Fitting a minibinder to a helical surface of a nucleotidyltransferase

How does a small protein cover a surface that is oily and polar at once? That was the problem posed by a polymerase beta nucleotidyltransferase domain-containing protein from Bacteria division WOR-3. Its largely helical site mixed leucine, isoleucine and phenylalanine, which favor burial, with tyrosine, histidine and charged groups, which need water or a polar partner. The structures and binding effects described here all came from computation, not measurement.

The target sequence, possibly one domain of the protein, was: MNLNETKQCLQNYFGTKTEILAAYLFGSACKGRMRKNSDIDIAVLIDADRGKKHLRYRIEISTDLSDLLKRRIDLVILNYSNLLIRAQVFETGLLVYERCSRSRALFQAASMSQYYDYKRYFQFHADILSSKIKEIGLG

The starting minibinder, 66 residues long, was: MSEALERALKVGAVFFVALRERGMSEETVENFADTYLAELAQKYGVSEEDDELSEELYRLMEEAAQ

A model of the two together, with the target as the first chain:
Amino acid sequence: MNLNETKQCLQNYFGTKTEILAAYLFGSACKGRMRKNSDIDIAVLIDADRGKKHLRYRIEISTDLSDLLKRRIDLVILNYSNLLIRAQVFETGLLVYERCSRSRALFQAASMSQYYDYKRYFQFHADILSSKIKEIGLG
Amino acid sequence: MSEALERALKVGAVFFVALRERGMSEETVENFADTYLAELAQKYGVSEEDDELSEELYRLMEEAAQ
């Protein structure tokens, strides 16, 4: 199944899931470098806090998609992912489905702003703090 | 756990406590901590599945919070 066929399958599937605001392909699949038997990395943005049930939801969607695409699916829910994964998806991923452009854009802007704040904060201060901790023998 | 990884966790713990004490929201501090842990796990080849790094970081944060 090629990239265009995969996108169409995903658009059809996600169109039936009103809680999904956006979906992305990322990793090797989105760059046309999909290898035989490699996992397909899919990220979704959802519209509601699922609390402790988000793991069950992730498994449900990944199972549905694995059955649909006949490939192993790595599903990420962006709402519960760390900033590194969010940045990877937003910087290098392929948007394949979008139900609400405003909600997606706001989430993306907030996530990327926090990610760059994180990088600036730690890249600037990490070595100084590490030296200070070692020097005073904390630990 | 290696000495370098342990030192990195201490650096993070001190830093995240300082951010929290300066009024950064707990949600933002948690996002930064999760991201830092993911970077450390990748750098040192350590699994995140058993929460060992996360538990140690938050333990160190408790120690750093006076």

Two binder helices met the target. From the first, V11, F15 and F16 reached the target stretch between Y121 and I133. From the second, N31, F32, T35, Y36 and E39 gathered around target L83, L84, Q114 and Y118. Each round edited the best design so far, the current lead, and was judged against it.

Round one made K10M in the binder, which was predicted to be on par with the starting design. This first-helix lysine had only grazed target I133, L138 and G139, so there was probably little to lose with its charge. The methionine variant could not be placed reliably, and the starting design stayed.

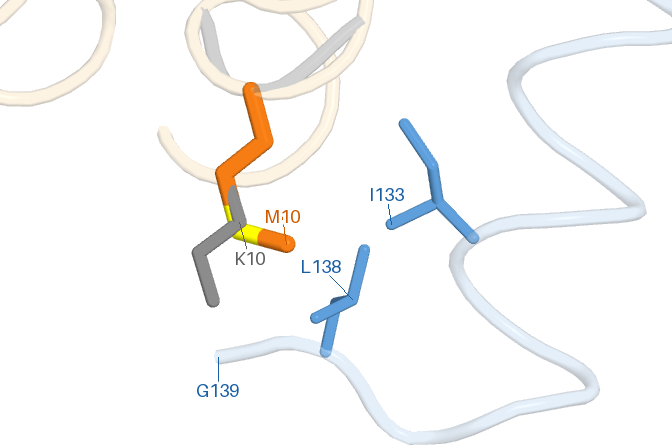
K10M is overlaid on the earlier pose near target I133, L138 and G139, with the old side chain gray, the new one orange and target residues blue. Only one of the repeated predictions is pictured each time, with dashes for its possible hydrogen bonds; the discussion ignores those that don't recur across predictions.

In round two, predicted affinity following N31F turned out lower. On the second helix, the asparagine had rested against target L83 and hydrogen-bonded to Q114. Phenylalanine cannot make that bond and needs much more room. Either might have mattered, but the variant's position was too uncertain to tell.

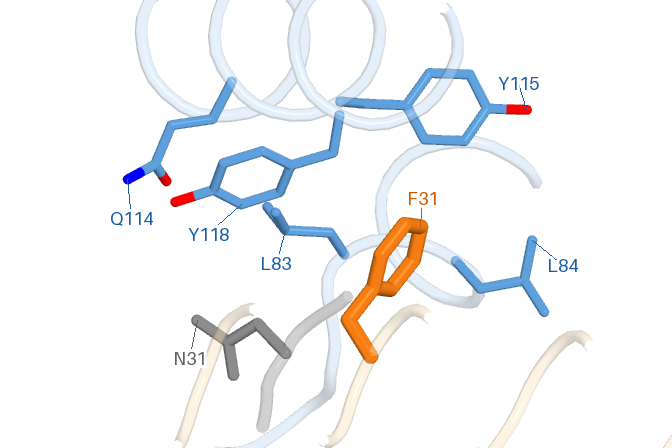
N31F is shown with target L83, L84, Q114, Y115 and Y118.

Following D34E in round three, the target was expected to be bound about as well as by the current lead. The second-helix aspartate had merely brushed target N82. No dependable pose emerged, but keeping the charge and adding one methylene at the margin plausibly changed little. The edit was not kept.

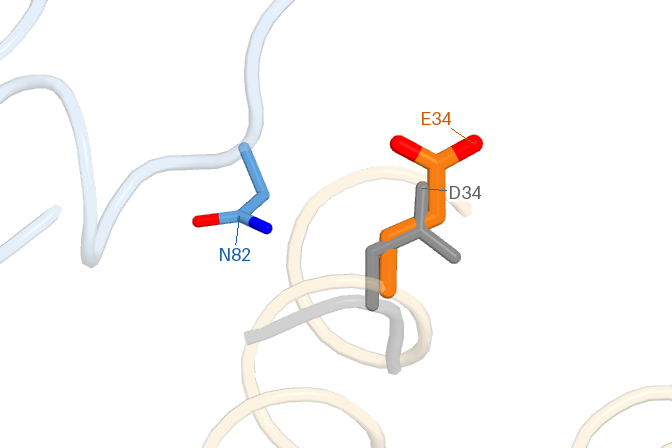
D34E is shown beside target N82.

For the E39K variant of round four, the computed strength of binding shrank. This second-helix glutamate had lain against target L84 and Y118 and hydrogen-bonded to the tyrosine. Lysine reverses the charge and cannot accept a hydrogen bond, a reasonable explanation, though its own contacts were unresolved.

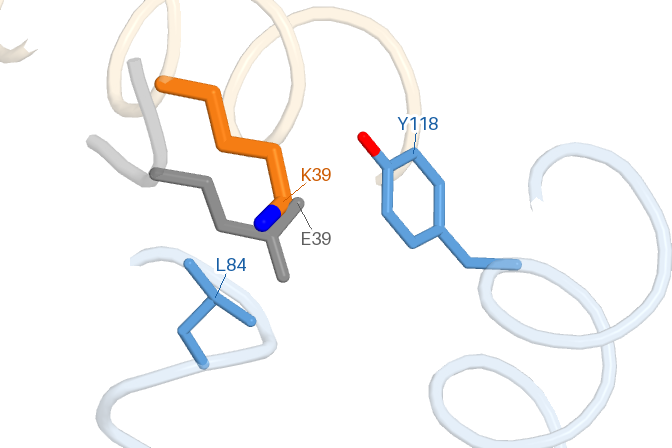
E39K is shown with target L84 and Y118.

Round five tried F15H, and the prediction was a large improvement. The first-helix phenylalanine had sat among target Y121, F122, H125 and L129. Histidine stayed against Y121, F122 and H125 and formed hydrogen bonds to Y121 and H125, while binder Y36 gained a backbone hydrogen bond with target Y118. A smaller, more polar ring seemed to suit these partly polar neighbors. The F15H design became the current lead.

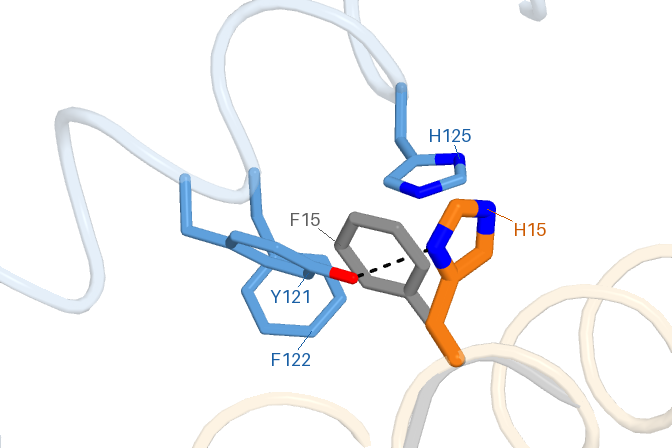
F15H is shown with target Y121, F122 and H125, with the old binder overlaid on the new pose.

Round six put T28N+T35F in the binder, giving what was predicted to be a far poorer binder than the current lead. On the second helix, T28 had touched target Q114, while T35 had nestled against L83, L84 and Y118 and hydrogen-bonded to the L83 backbone. A phenyl ring would forfeit that bond and might crowd the spot, but no clear pose emerged, and neither edit could be blamed alone.

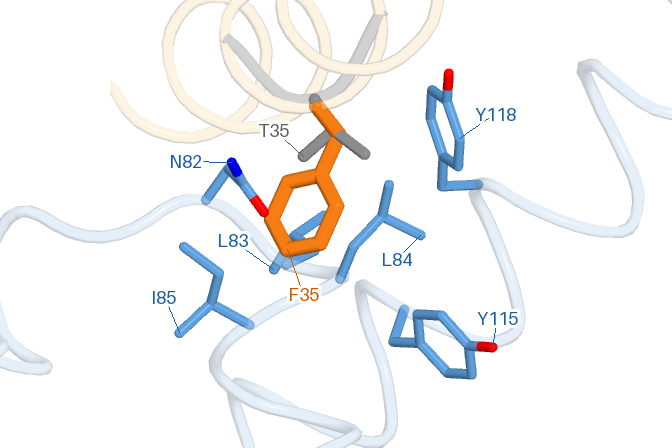
T35F is overlaid on the earlier pose among target residues including L83, L84, Y115 and Y118.

In round seven, modelled affinity following A38L+E39K turned out far lower. Binder A38, on the second helix, had only skimmed target N82, and E39 again gave up the group that bonded to target Y118. The drop exceeded that for E39K alone, hinting that leucine added a burden, although the current lead had changed in between and this variant's placement was uncertain.

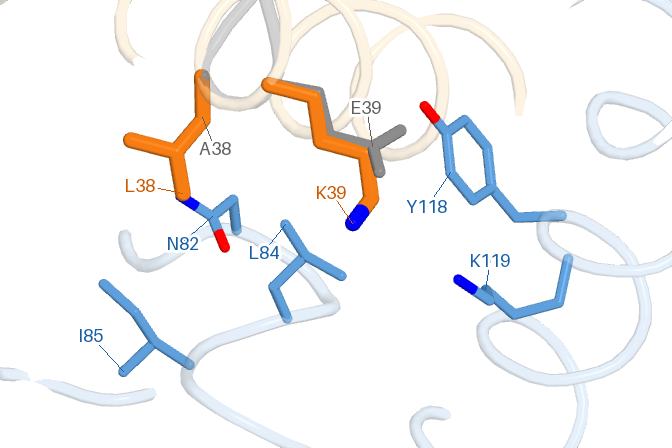
A38L+E39K is overlaid on the earlier pose with target N82, L84, I85, Y118 and K119.

Following L19I+E39R in round eight, the target was expected to be bound far worse than by the current lead. First-helix L19 had leaned on target Y121, and isoleucine moved its branch nearer the backbone. Arginine, like lysine, put a positive donor in place of the acceptor for target Y118. That fitted the earlier results at binder position 39, but the edits were not separated and the new contacts were unknown.

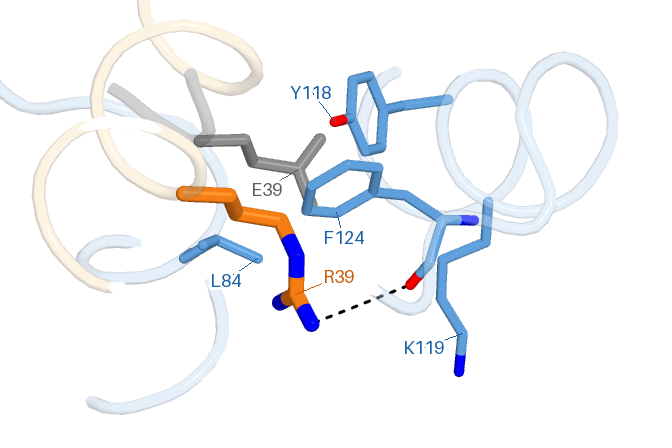
E39R is shown with target L84, Y118, K119 and F124.

For the H15A variant of round nine, the predicted strength of binding persisted. Alanine gave up the hydrogen bonds to target Y121 and H125 and only just reached L129, against which binder V11 now settled. This put round five in a different light: if those bonds were dispensable, the gain may have come mostly from removing phenylalanine. The current lead kept H15.

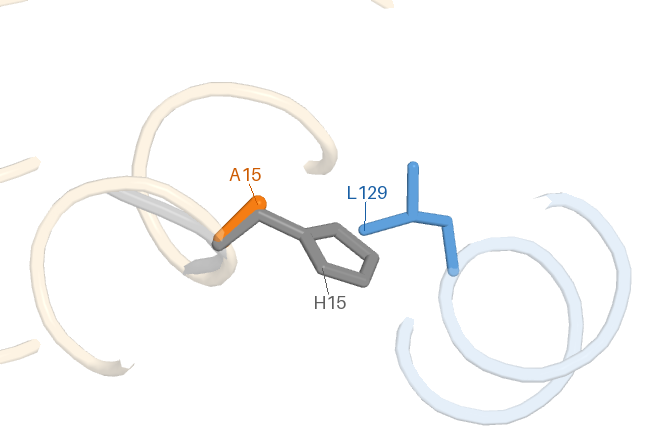
H15A is shown near target L129, with the old binder overlaid on the new pose.

Round ten tried T35Y, and the prediction was a large impairment. Here the threonine was changed alone. Tyrosine also carries a hydroxyl, but at the far end of a ring, where it probably could not replace the short bond to the backbone of target L83 or fit beside L84 and Y118. There was no trustworthy pose to check this against.

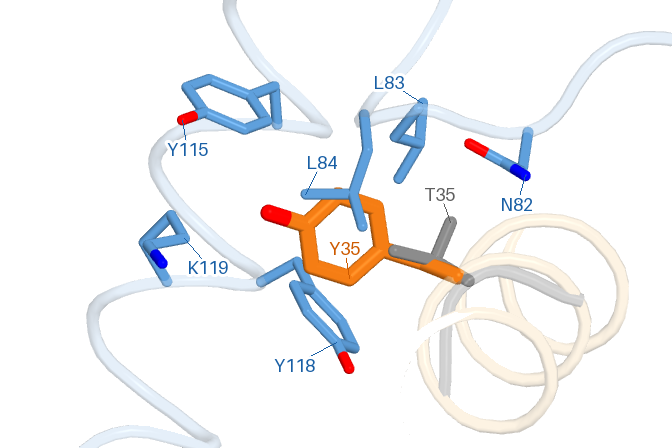
T35Y is overlaid on the earlier pose among target residues including L83, L84, Y115 and Y118.

Round eleven made F16M+T35A in the binder, predicted to be much poorer than the current lead. First-helix F16 had rested on target F122, and methionine exchanged its ring for a flexible chain. Alanine removed the hydroxyl that bonded to target L83. The complex was poorly defined, and although too small a residue at binder position 35 was a plausible cause, this pair could not establish it.

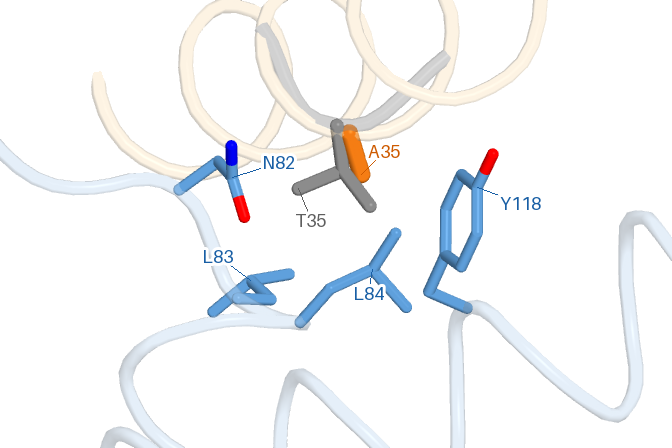
T35A is overlaid on the earlier pose with target N82, L83, L84 and Y118.

In round twelve, computed affinity following T35D turned out far lower. Aspartate is close to threonine in size, so bulk was an unlikely reason. It cannot ordinarily donate a hydrogen bond, and its charge would be costly to bury beside target L83, L84 and Y118. Though the variant found no reliable placement, the results suggested a niche suited to threonine's combination of hydroxyl and methyl.

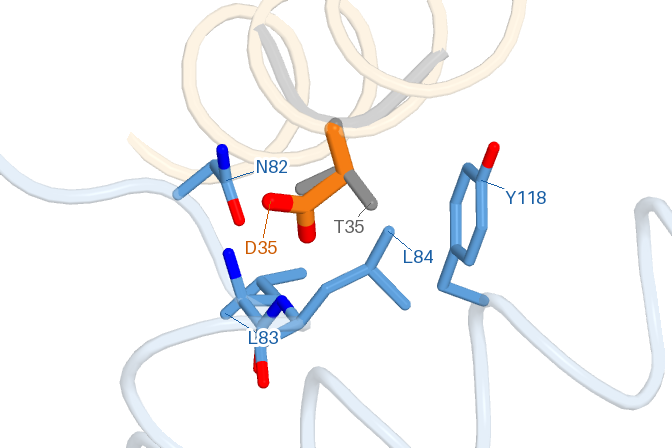
T35D is overlaid on the earlier pose with target N82, L83, L84 and Y118.

Following F16K in round thirteen, the target was expected to be bound worse than by the current lead. Where phenylalanine had met target F122, lysine made no lasting contact, and binder F32 also lost touch with target Q114. A charged side chain was presumably better off in water than against an aromatic neighbor.

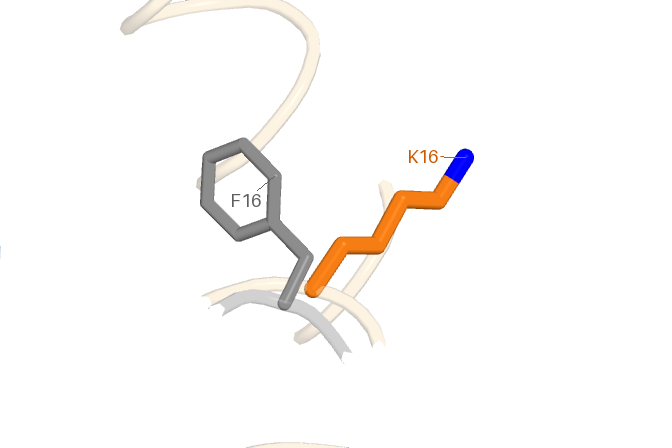
F16K is shown with the old binder overlaid on the new pose and no target residue near enough to draw.

For the F32V variant of round fourteen, the modelled strength of binding shrank sharply. From the second helix, the phenylalanine had spanned target L83, Q114, D117 and Y118. Valine is also hydrophobic, but it was probably too short to cover that ground. Its actual contacts could not be assigned.

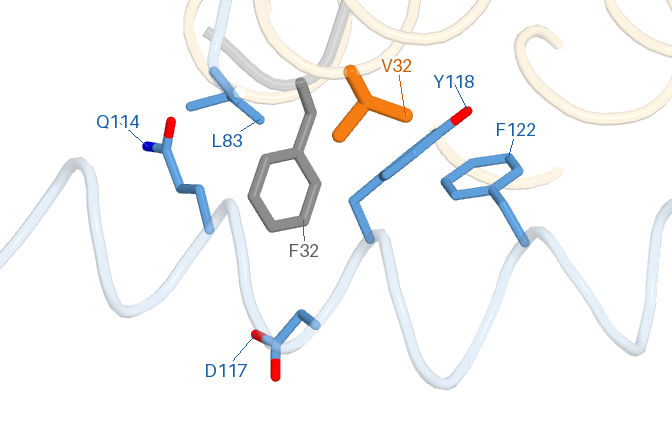
F32V is shown with target L83, Q114, D117, Y118 and F122.

Round fifteen tried F16M+N31I, and the prediction was an improvement. Methionine preserved the contact with target F122. Isoleucine stayed against target L83 but gave up the hydrogen bond to Q114, suggesting that N31F had suffered more from its bulk than from losing that bond. Elsewhere, binder V11 gained contact with target L129, and binder L19 with target F122. A better hydrophobic fit was plausible, though neither edit could claim the credit alone. Both joined F15H in the current lead.

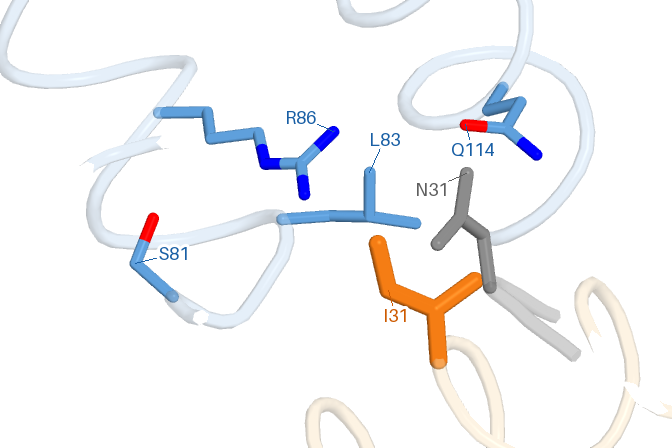
N31I is shown with target S81, L83, R86 and Q114.

Round sixteen put F32W in the binder, giving a far poorer predicted binder than the current lead. By then the phenylalanine was surrounded by target L83, Q114, D117, Y118 and F122. Tryptophan yielded no convincing arrangement, perhaps because its double ring would not fit. Taken with valine, it suggested that size and shape mattered here beyond simple oiliness.

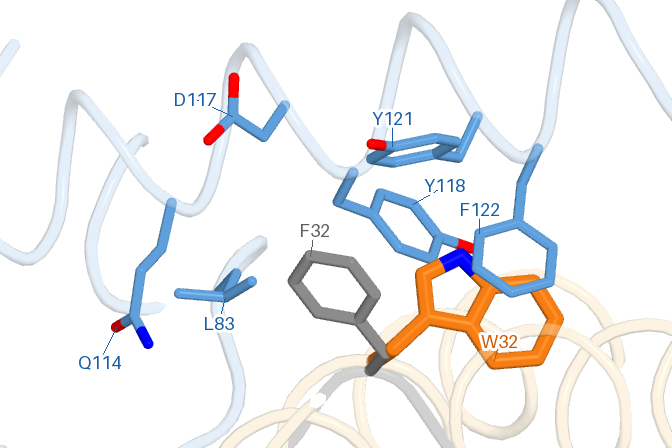
F32W is overlaid on the earlier pose with target L83, Q114, D117, Y118, Y121 and F122.

In round seventeen, predicted affinity following L19Y turned out higher. Leucine had touched target Y121 and F122, whereas tyrosine lay against Y121 and H125, polar rings that may have suited its own. The binder also shifted. Its V11 moved from target L129 to I133 and its V14 met L129 and K132, while its M16 left target F122 and its F32 left L83. The benefit may therefore have come from the whole rearrangement. L19Y was carried into the current lead.

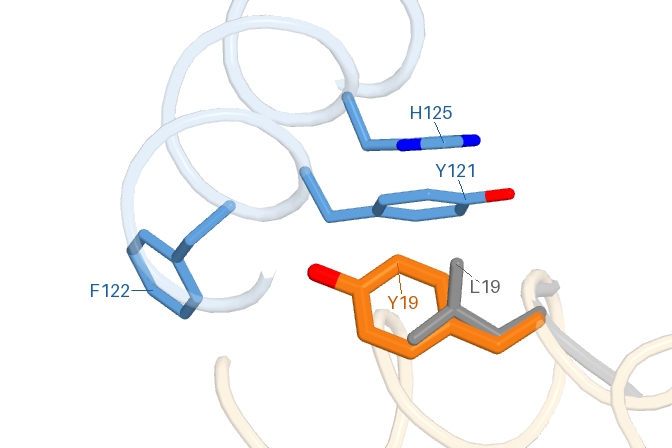
L19Y is shown with target Y121, F122 and H125, with the old binder overlaid on the new pose.

Following H15F in round eighteen, the target was expected to be bound far worse than by the current lead. Histidine had by now been sitting against target F122, H125, A126 and L129, without its earlier hydrogen bonds. Phenylalanine retained only F122 and H125, and the pose moved. Binder M16 and Y19 gained target F122, but binder V14 lost L129 and K132, and binder A18 lost L129. As the alanine result had hinted, phenylalanine itself seemed to be the trouble, perhaps by seating the first helix less well.

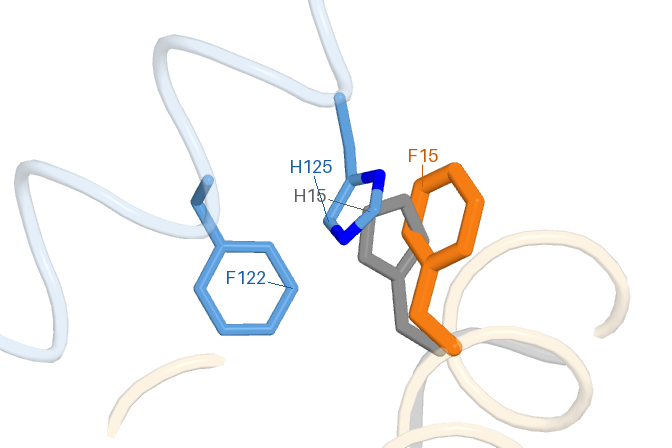
H15F is shown with target F122 and H125, with the old binder overlaid on the new pose.

For the K10R variant of round nineteen, the computed strength of binding shrank greatly. Lysine had come to lie against target I136, but arginine found no stable partner. The binder shifted, with its F32 and T35 regaining interactions with target L83, while its V11 lost target I133 and its V14 lost L129 and K132. The charge was unchanged, so arginine's broad head may have mattered, though the contacts did not fully explain so large an effect. The neutral K10M result had come from a design in which this position was hardly engaged.

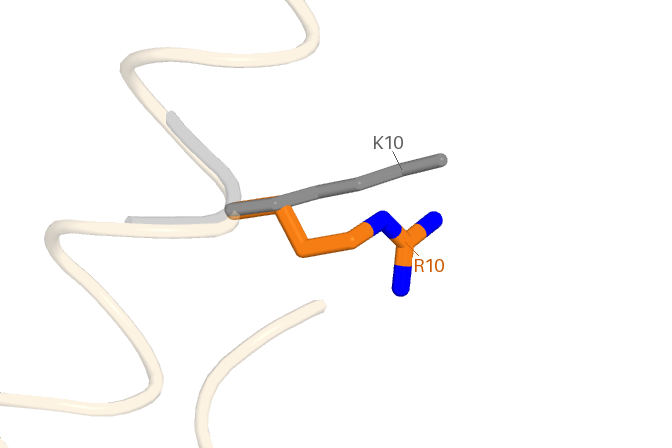
K10R is shown with the old binder overlaid on the new pose and no target residue near enough to draw.

The best design overall thus carried F15H+F16M+L19Y+N31I. It had a confidently modelled interface and was predicted to bind far better than the start.

Its sequence was: MSEALERALKVGAVHMVAYRERGMSEETVEIFADTYLAELAQKYGVSEEDDELSEELYRLMEEAAQ

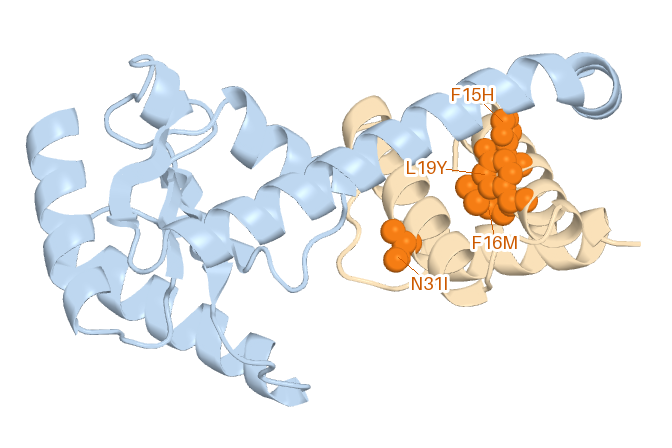
The whole final complex is shown with the target pale blue, the binder pale orange and the side chains that differ from the start as orange spheres.

So what did this target want from a binder? On the second helix, facing target L83, L84 and Y118, the predictions favored phenylalanine at 32, threonine at 35 and glutamate at 39, which in the end both hydrogen-bonded to target Y118 and formed a salt bridge with K119. They disfavored valine or tryptophan at 32, a ring or an acid at 35, and a positive charge at 39. At binder position 31 they accepted isoleucine, introduced together with methionine at 16, but went against phenylalanine.

On the first helix, the predictions favored histidine at 15, where alanine did about as well when tried, and tyrosine at 19 against target Y121 and H125. They favored a pose that laid binder K10, V11, V14 and A18 along the hydrophobic strip of target L129, I133 and I136. The side chains to avoid on that helix were phenylalanine at 15, lysine at 16 and arginine at 10.